# Side-chain changes in a nanobody designed against an archaeal KH domain protein

The target was an archaeal K Homology (KH) domain-containing protein, or possibly one domain of it. Its binding site lay across several strands and their adjoining loops, and mixed hydrophobic, polar and charged side chains.

Target sequence: MSSSGASDGRTSAASGSLVIPGDKISSDTSDRLGHGVMKLNGEMIATKLGYVVVKAGEISITPIHTAYFPRPGDLVIAYIEGMRSNIWFIDLNAPFNAILPMSLAPMKIDYGGTRDAMNVGTTILCRVQEVDEAHSSVVTMKGMGLRKVNSGFVDTIPPHLVGTISSGTNAIINQLKDASNCRIILGANGRIWVDGEPEGIRIVRNALAFVRDNEHSTDLAGAFASHLANGNGE

Starting binder, a 117-residue nanobody: QVQLVESGGGLVQAGGSLRLSCAASGITFKYVDMAWYRQDPGKQRALVARIKNDGGINYDDSVKGRFTISRDNAKNTVHLQMNSLKPEDTAVYYCNADDLLRRVEYWGQGTQVTVSS

Modelled complex:
């Protein structure tokens, strides 16, 4: 659970809340100060416009324009970050909470067997099934290709760039697949699974670093094509 | 805004019964674990009964066989049927909702149960 010690019928859970600079996020928390948060007179105060994220003992602000907003049908790469006897808590790379109910797991699980089936830190490929009015979501692992991910590595780009790198006839993501000879799955949440030989993985890592470094380019596709041509001679 | 409103408490003689009710608003019950806690003066709240979102039920040993927790997801209510009441059951009883999807815990204001000899 969060480091907040609310025991009197109310919690100070601020995660997923939209804040502007100057807004009070919470009081009397032991969480570390992350990006966009300051402490003033014992209170946590936002210094940026965006969504509050409480993760791994840290409280920070994710800007609106870069935040991942789950939508039903989205394919995402996620992590197990906790569990109860009948659900898992899911990290979607979003300021909003997510769960995987035991009934939507890819295998049969006896009550109480959630930890043994998938422990904290397990990477999963799952699909957003439903989203509520507060942007909290339920994910499923029932469906073609949804599974635990046991190999390769996961890299991340800002979620708002997912459409840019996956769109068009000669999409950036397809160029990466061709240049690297890696298997690549792009999650709607900006996480990218990559599996292949070390040389190909290096190509992907360098290319994704370029994408992150050119986040504000008005012609990312053109800049990327030039980058790939100069770097690989291909 | 989430609100939990308890009702059904009061004064009752030993051996009698009470039915506590908790009406929840502002939350979706599907992924919420509901519970009743009790608090004695000067002590921490202690679990009496929990009914999980999937229907699983847990009772404190002292109330097994006497108390029954139930929930109605369509009406967003949870109940605690308290039979064979003893003076030791005297306490303030709190409704608790653990919203697993939003990862937030909510509490009611409490209802007094007093069992006289």
């Amino acid at each position: 659970m969060s480091s907040s010690g609310a025991s009197d019928g109310r919690t100070s859970a601020a995660s997923g809340s939209l804040v502007i600079p100057g807004d009070k996020i919470s009081s009397d928390t032991s969480d570390r100060l992350g990006h966009g948060v300051m402490k003033l007179n014992g209170e946590m105060i936002a210094t940026k416009l965006g969504y509050v994220v409480v993760k791994a003992g840290e409280i920070s602000i994710t800007p609106i324009h870069t935040a991942y907003f789950p939508r039903p049908g989205d394919l995402v790469i996620a992590y197990i970050e906790g569990m109860r006897s009948n659900i898992w808590f899911i990290d979607l790379n979003a300021p909003f909470n997510a769960i995987l109910p035991m009934s939507l797991a890819p295998m049969k699980i006896d009550y109480g067997g959630t930890r043994d089936a998938m422990n904290v830190g397990t990477t999963i490929l799952c699909r957003v099934q439903e989203v509520d009015e507060a942007h909290s979501s339920v994910v499923t692992m029932k469906g073609m290709g949804l599974r635990k991910v046991n190999s390769g590595f996961v890299d991340t780009i800002p979620p708002h760039l997912v459409g840019t790198i996956s769109s068009g006839t000669n999409a950036i993501i397809n160029q990466l697949k061709d240049a690297s000879n890696c298997r690549i799955i792009l999650g709607a949440n900006g996480r990218i699974w990559v599996d292949g030989e070390p040389e190909g993985i290096r190509i992907v890592r360098n290319a994704l670093a370029f994408v992150r470094d050119n986040e504000h380019s008005t012609d990312l596709a053109g800049a990327f094509a030039s980058h790939l041509a100069n770097g690989n001679g291909e | 805004q989430v609100q939990l409103v308890e009702s059904g408490g009061g004064l009752v003689q030993a051996g009698g019964s009470l039915r506590l009710s908790c009406a929840a608003s502002g939350i979706t019950f599907k992924y919420v674990d509901m519970a009743w806690y009790r608090q004695d003066p000067g002590k921490q709240r202690a679990l009496v009964a929990r009914i999980k979102n999937d229907g699983g039920i847990n009772y404190d040993d002292s109330v097994k066989g006497r108390f029954t927790i139930s929930r109605d997801n369509a009406k967003n209510t949870v109940h605690l049927q308290m039979n064979s009441l003893k003076p030791e059951d005297t306490a303030v009883y709190y409704c608790n909702a653990d919203d697993l999807l939003r990862r937030v815990e909510y509490w009611g204001q409490g209802t007094q149960v007093t069992v006289s000899s």

All structures and binding outcomes were computed, and none was measured. Numbering is sequential along each chain and follows no antibody scheme. Each round was compared with the parent, the best design up to that point, and changes were carried forward only where stated.

## Round 1: Arg102Tyr and Arg103Leu

In the binder's CDR3, Arg102 formed a salt bridge with target Asp132 and a backbone hydrogen bond to Asn97. Its neighbour Arg103 paired with target Glu81, lay against Phe89 and Asn97, and hydrogen-bonded to the Ala98 backbone. The changes appeared to leave predicted affinity far lower. No reliable binding orientation emerged, perhaps because both charge pairs were removed together.

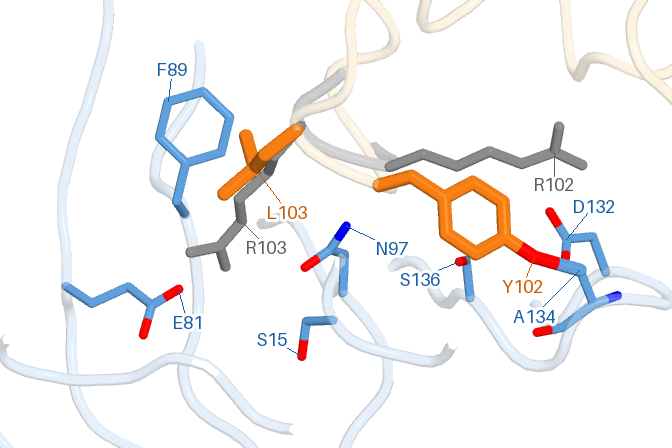
Arg102Tyr and Arg103Leu, with old side chains in gray, new ones in orange, and target residues including Glu81, Phe89 and Asp132 in blue. Here and below, any dashes link polar atoms that lie close in one sampled model; the text follows the consensus of the predictions, so the two can differ.

## Round 2: Tyr31Met and Leu101Lys

Binder Tyr31, in CDR1, rested on target Ile99, Pro101 and Val138, while CDR3 Leu101 met target Ile99, Ser136 and Ser137. With both changes included, the binder was predicted to fall far short of the parent. It could not be placed with confidence. Losing a ring and adding a charge beside target Ile99 could each have contributed.

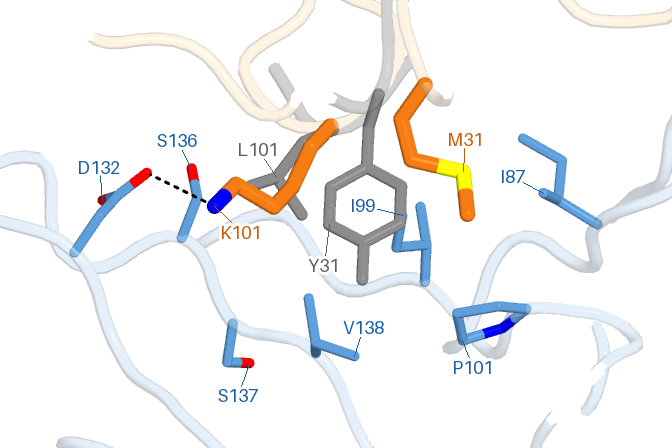
Tyr31Met and Leu101Lys near target Ile99, Pro101, Ser136 and Val138.

## Round 3: Leu100Arg and Tyr106Arg

In CDR3, Leu100 touched target Ile87 and Phe89, whereas Tyr106 had no persistent partner. Should the binder carry both arginines, its affinity was expected to fall steeply. The complex was poorly defined. A charge may have suited the hydrophobic patch badly, although neither change was tested alone.

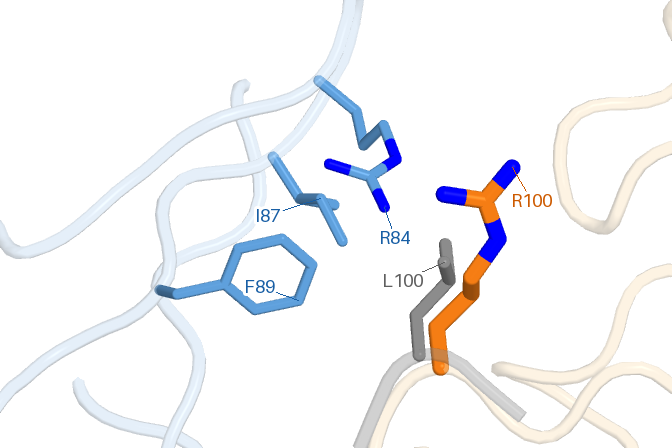
Leu100Arg beside target Arg84, Ile87 and Phe89.

## Round 4: Tyr31Asn and Leu100Phe

Binder Tyr31 covered target Ile99, Pro101 and Val138, and binder Leu100 covered target Ile87 and Phe89. As a result of the changes, computed affinity decreased sharply. No dependable arrangement was found. Asparagine may have offered too little nonpolar surface, or phenylalanine too much bulk.

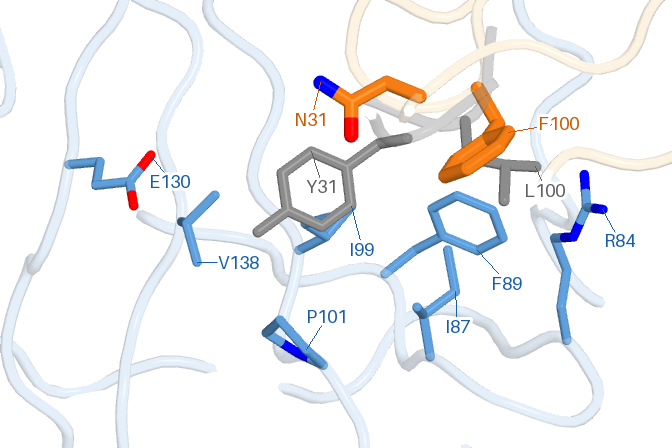
Tyr31Asn and Leu100Phe with target Ile87, Phe89, Ile99 and Val138.

## Round 5: Asp98Pro and Arg102Phe

CDR3 residues Asp98 and Arg102 formed salt bridges with target Arg84 and Asp132, respectively. Replacing them seemed to leave modelled affinity much lower. The binder's position became uncertain. Neither new side chain could make polar contacts, and proline may also have distorted the loop.

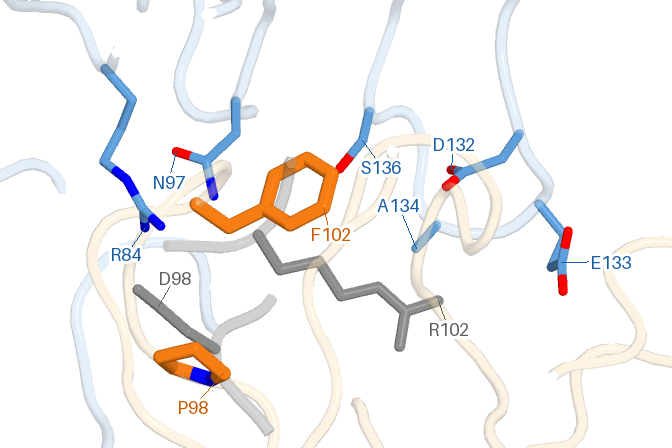
Asp98Pro and Arg102Phe with target Arg84, Asn97 and Asp132.

## Round 6: Leu101Ile

Binder Leu101 sat against target Ile99, Ser136 and Ser137. As long as isoleucine took its place, the binder was predicted to underperform the parent by a wide margin. No trustworthy complex resulted. Because the residues are isomers, shape was the likely cause: isoleucine branches closer to the backbone.

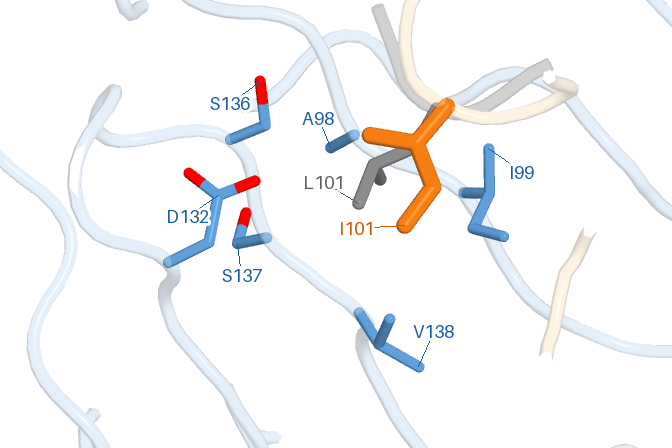
Leu101Ile among target Ile99, Ser136 and Ser137.

## Round 7: Arg102Tyr

Binder Arg102 paired with target Asp132 and made a backbone hydrogen bond to Asn97. With tyrosine there, affinity was expected to hold about steady. Tyr102 hydrogen-bonded to target Asp132 and leaned on Ser136. The binder shifted, its Leu101 gaining a backbone hydrogen bond to target Asn97 and its Val104 reaching target Ser4. These contacts plausibly offset the lost salt bridge.

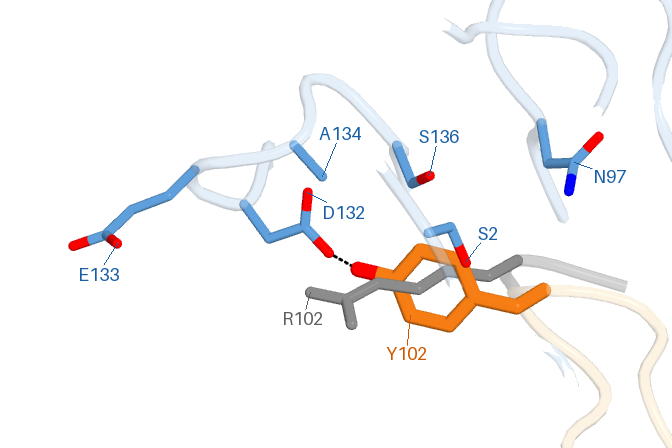
Arg102Tyr near target Asn97, Asp132 and Ser136.

## Round 8: Leu100Gly and Arg103Glu

Binder Leu100 contacted target Ile87 and Phe89, and binder Arg103 engaged target Glu81, Phe89, Asn97 and Ala98. The changes produced a large decrease in predicted affinity. The binding geometry was unresolved. Glycine removed a hydrophobic side chain, and glutamate may have been repelled by target Glu81.

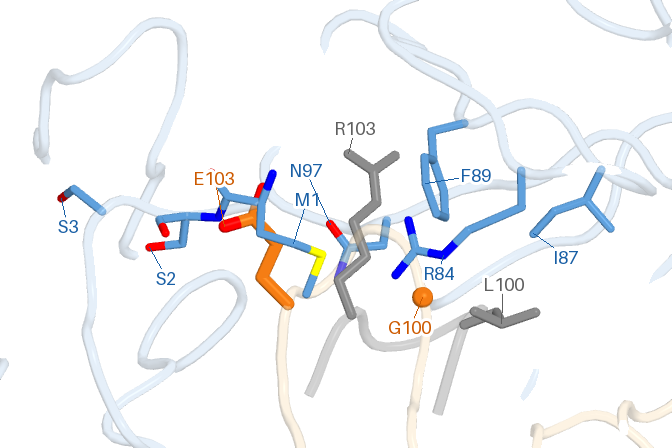
Leu100Gly and Arg103Glu laid onto the parent's pose, with target Arg84, Ile87, Phe89 and Asn97.

## Round 9: Lys52Thr and Leu101His

Lys52, in CDR2, hydrogen-bonded to target Tyr111, and binder Leu101 adjoined target Ile99, Ser136 and Ser137. The pair appeared to leave computed affinity lower. Thr52 touched target Asn86 and Tyr111, while His101 kept leucine's partners and took over the backbone bond to target Asn97 from binder Arg102.

Binder Tyr31 gained a hydrogen bond to target Glu130 but left Pro101, and binder Asp33 replaced Asp54 in bonding to target Asn86. A polar ring may have suited target Ile99 less well, but the rearrangement obscured the cause.

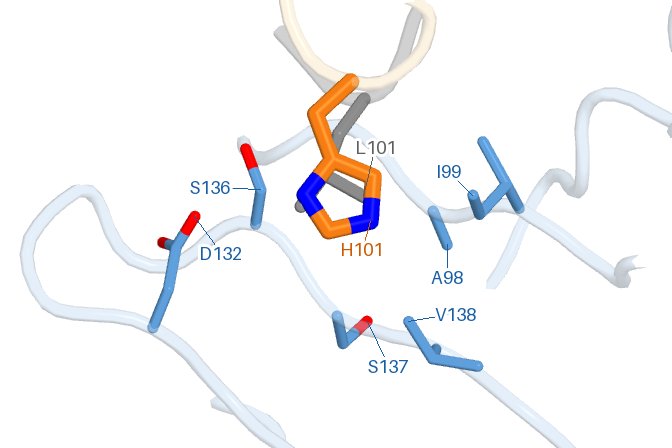
Leu101His among target Ile99, Ser136 and Ser137.

## Round 10: Arg103Leu and Tyr106Ala

Binder Arg103 bonded to target Glu81 and Ala98 and lay along Phe89 and Asn97; binder Tyr106 made no lasting contact. With both changes present, the binder was predicted to trail the parent. Leu103 still touched target Phe89 and Asn97, and Ala106 remained unengaged. The lost salt bridge and hydrogen bond probably mattered, although an effect of Ala106 could not be excluded.

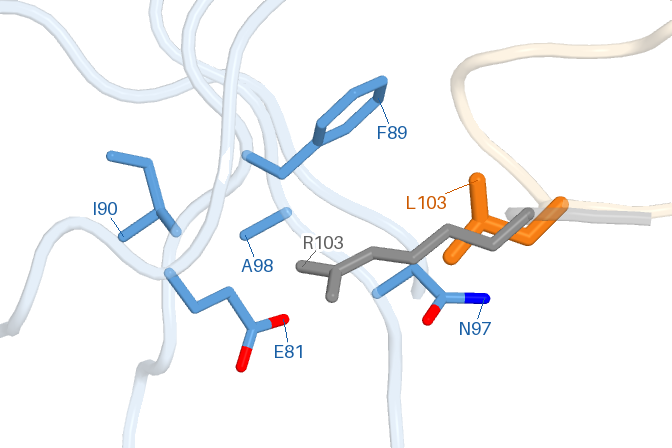
Arg103Leu with target Glu81, Phe89, Asn97 and Ala98.

## Round 11: Tyr31Leu

Binder Tyr31 lay over target Ile99, Pro101 and Val138. Should the binder carry leucine instead, its affinity was expected to drop greatly. No convincing placement remained. Hydrophobicity alone was apparently insufficient, suggesting that this patch favoured the broad aromatic ring.

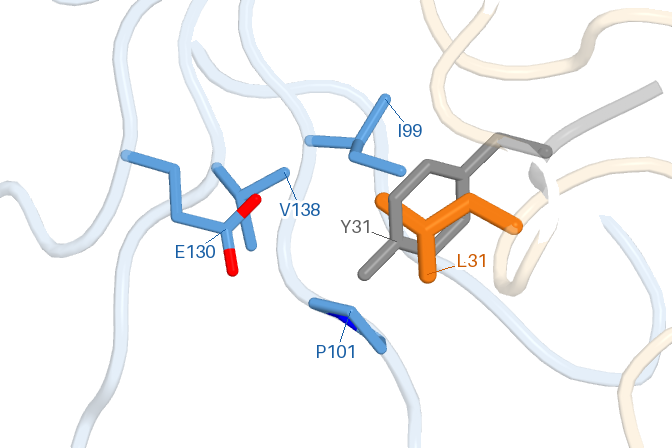
Tyr31Leu with target Ile99, Pro101, Glu130 and Val138.

## Round 12: Arg102Trp and Glu105Asp

In CDR3, Arg102 bonded to target Asp132 and Asn97, while Glu105 had no regular partner. As a result of the changes, modelled affinity decreased severely. The interface could not be defined. Tryptophan may have been too bulky to engage target Asp132, or Asp105 may have altered the loop.

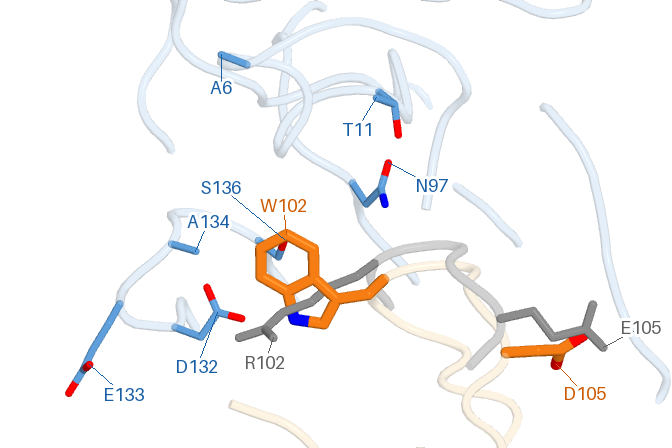
Arg102Trp and Glu105Asp with target Asn97, Asp132 and Ser136.

## Round 13: Leu100Asn

Binder Leu100 rested on target Ile87 and Phe89. The change seemed to leave predicted affinity about where it was. Asn100 kept target Ile87, lost Phe89 and hydrogen-bonded to Arg84, while binder Arg103 lost its bond to the target Ala98 backbone. The new polar contact may have balanced these losses.

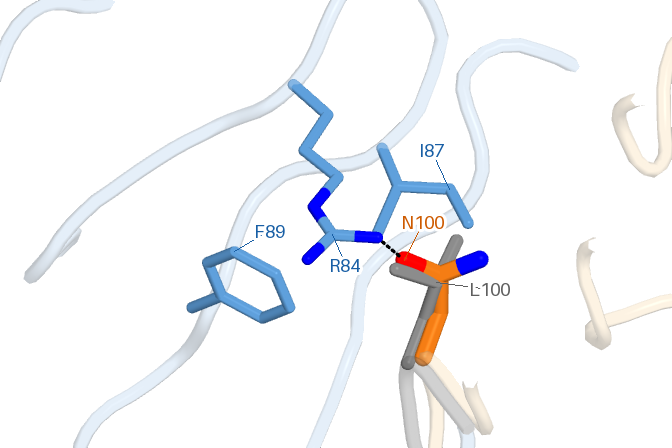
Leu100Asn beside target Arg84, Ile87 and Phe89.

## Round 14: Asp98Glu and Leu100Ile

Binder Asp98 paired with target Arg84, and binder Leu100 met target Ile87 and Phe89. With both changes included, the binder was predicted to outbind the parent, and both were carried forward.

Glu98 made no stable contact, but binder Asp33 formed a salt bridge with target Arg84, and Ile100 touched target Arg84, Ile87 and Phe89. Binder Leu101 gained contact with target Ala98 and a backbone bond to Asn97, while binder Asp54 lost its bond to target Asn86. The benefit may have come from a resettled CDR3 and could not be assigned to either change.

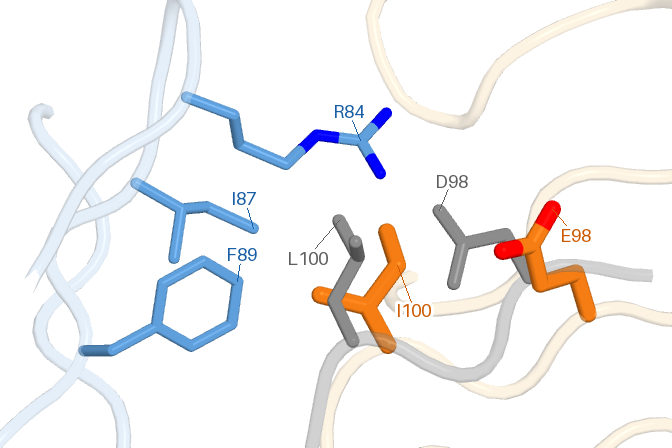
Asp98Glu and Leu100Ile with target Arg84, Ile87 and Phe89.

## Round 15: Asn53Tyr

In the new parent, CDR2 Asn53 hydrogen-bonded to target Arg84 and Asn86. With tyrosine there, affinity was expected to rise, and the change was kept.

Tyr53 hydrogen-bonded to the target Asn86 backbone and lay against Asn86 and Ile87. Binder Lys52 and Asp54 gained hydrogen bonds to target Ser85 and Asn86, respectively. Binder Glu98 now paired with target Arg84, which binder Ile100 no longer touched. The ring probably added buried surface and helped seat CDR2 on this target loop.

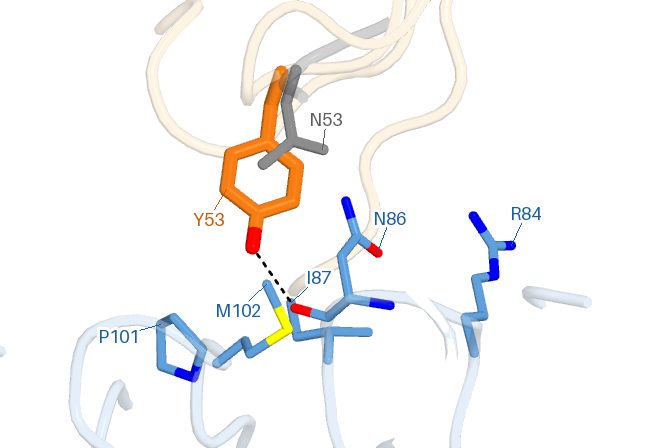
Asn53Tyr with target Arg84, Asn86 and Ile87.

## Round 16: Ile100Leu and Arg102His

Binder Ile100 contacted target Ile87 and Phe89, and binder Arg102 bonded to target Asp132 and Asn97. As a result of the changes, computed affinity increased, and this variant became the parent.

The restored Leu100 kept the same partners, while His102 retained the backbone bond to target Asn97 and hydrogen-bonded to Asp132. Binder Arg103 gained hydrogen bonds to target Asn97 and the Ala98 backbone. Binder Asp33 lost its salt bridge, and binder Leu101 released target Asn97 and Ala98. Better seating of Arg103 may have helped, but neither change was isolated.

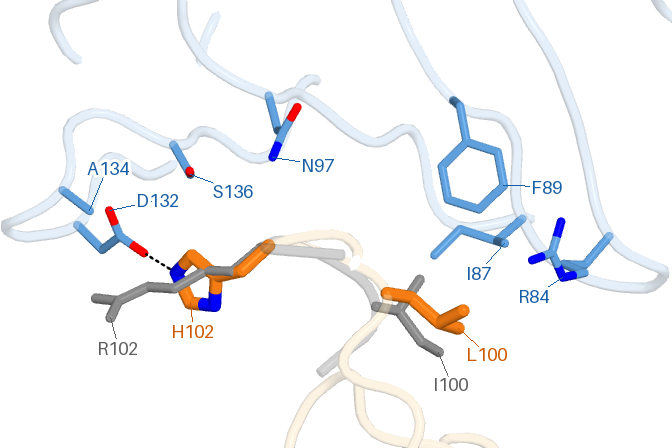
Ile100Leu and Arg102His with target Ile87, Phe89, Asn97 and Asp132.

## Round 17: Tyr31Gln and Tyr53Gly

Binder Tyr31 covered target Ile99, Pro101 and Val138, and binder Tyr53 engaged target Asn86 and Ile87. The changes appeared to leave predicted affinity far lower. No credible orientation was obtained, plausibly because CDR1 and CDR2 both lost aromatic contacts.

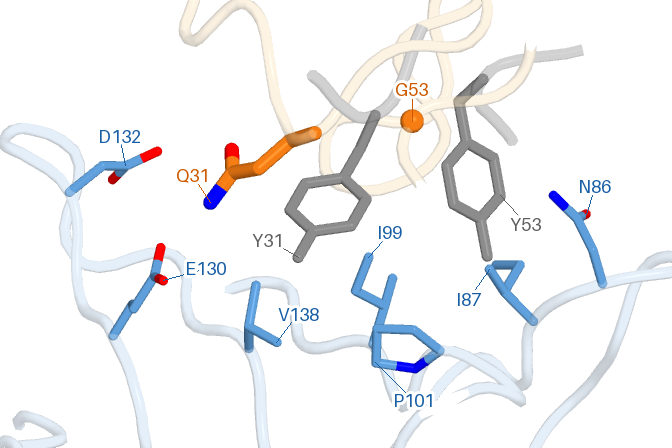
Tyr31Gln and Tyr53Gly with target Asn86, Ile87, Ile99 and Pro101.

## Asn53Tyr, Asp98Glu and Arg102His combined

The best design came from round 16 and carried these three net changes. It was predicted to bind far better than the starting nanobody, and its interface was modelled with confidence.

Final sequence: QVQLVESGGGLVQAGGSLRLSCAASGITFKYVDMAWYRQDPGKQRALVARIKYDGGINYDDSVKGRFTISRDNAKNTVHLQMNSLKPEDTAVYYCNAEDLLHRVEYWGQGTQVTVSS

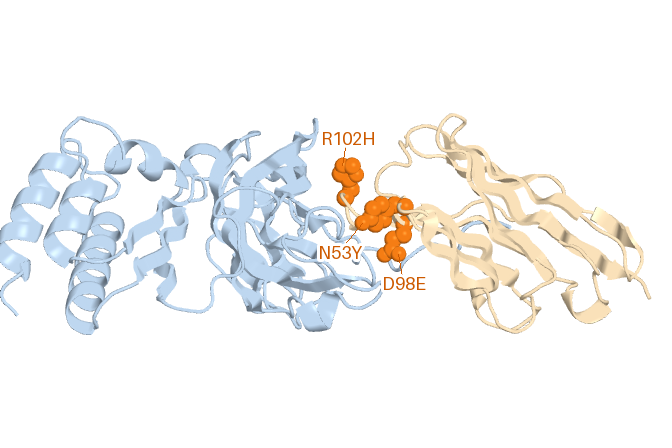
The final complex, with the target in pale blue, the binder in pale orange, and side chains that differ from the start as orange spheres.

The predictions favoured a binder with tyrosine at position 31 and leucine at 101, both against target Ile99; even the hydrophobic replacements Tyr31Leu and Leu101Ile were heavily penalized. Binder position 100 suited leucine or isoleucine over target Ile87 and Phe89, and tolerated asparagine.

Around this core, the favoured binder presented Tyr53 to target Asn86 and Ile87, an acidic residue at 98 to target Arg84, and Arg103 to target Glu81. Its position 102 accepted arginine, tyrosine or histidine, each able to donate a hydrogen bond to target Asp132. Binder Lys30 paired with target Glu130 but was never varied.

The predictions disfavoured binders that lost Arg103 or carried proline at 98, arginine, phenylalanine or glycine at 100, lysine or histidine at 101, or phenylalanine or tryptophan at 102, although each of these was tested only alongside another change.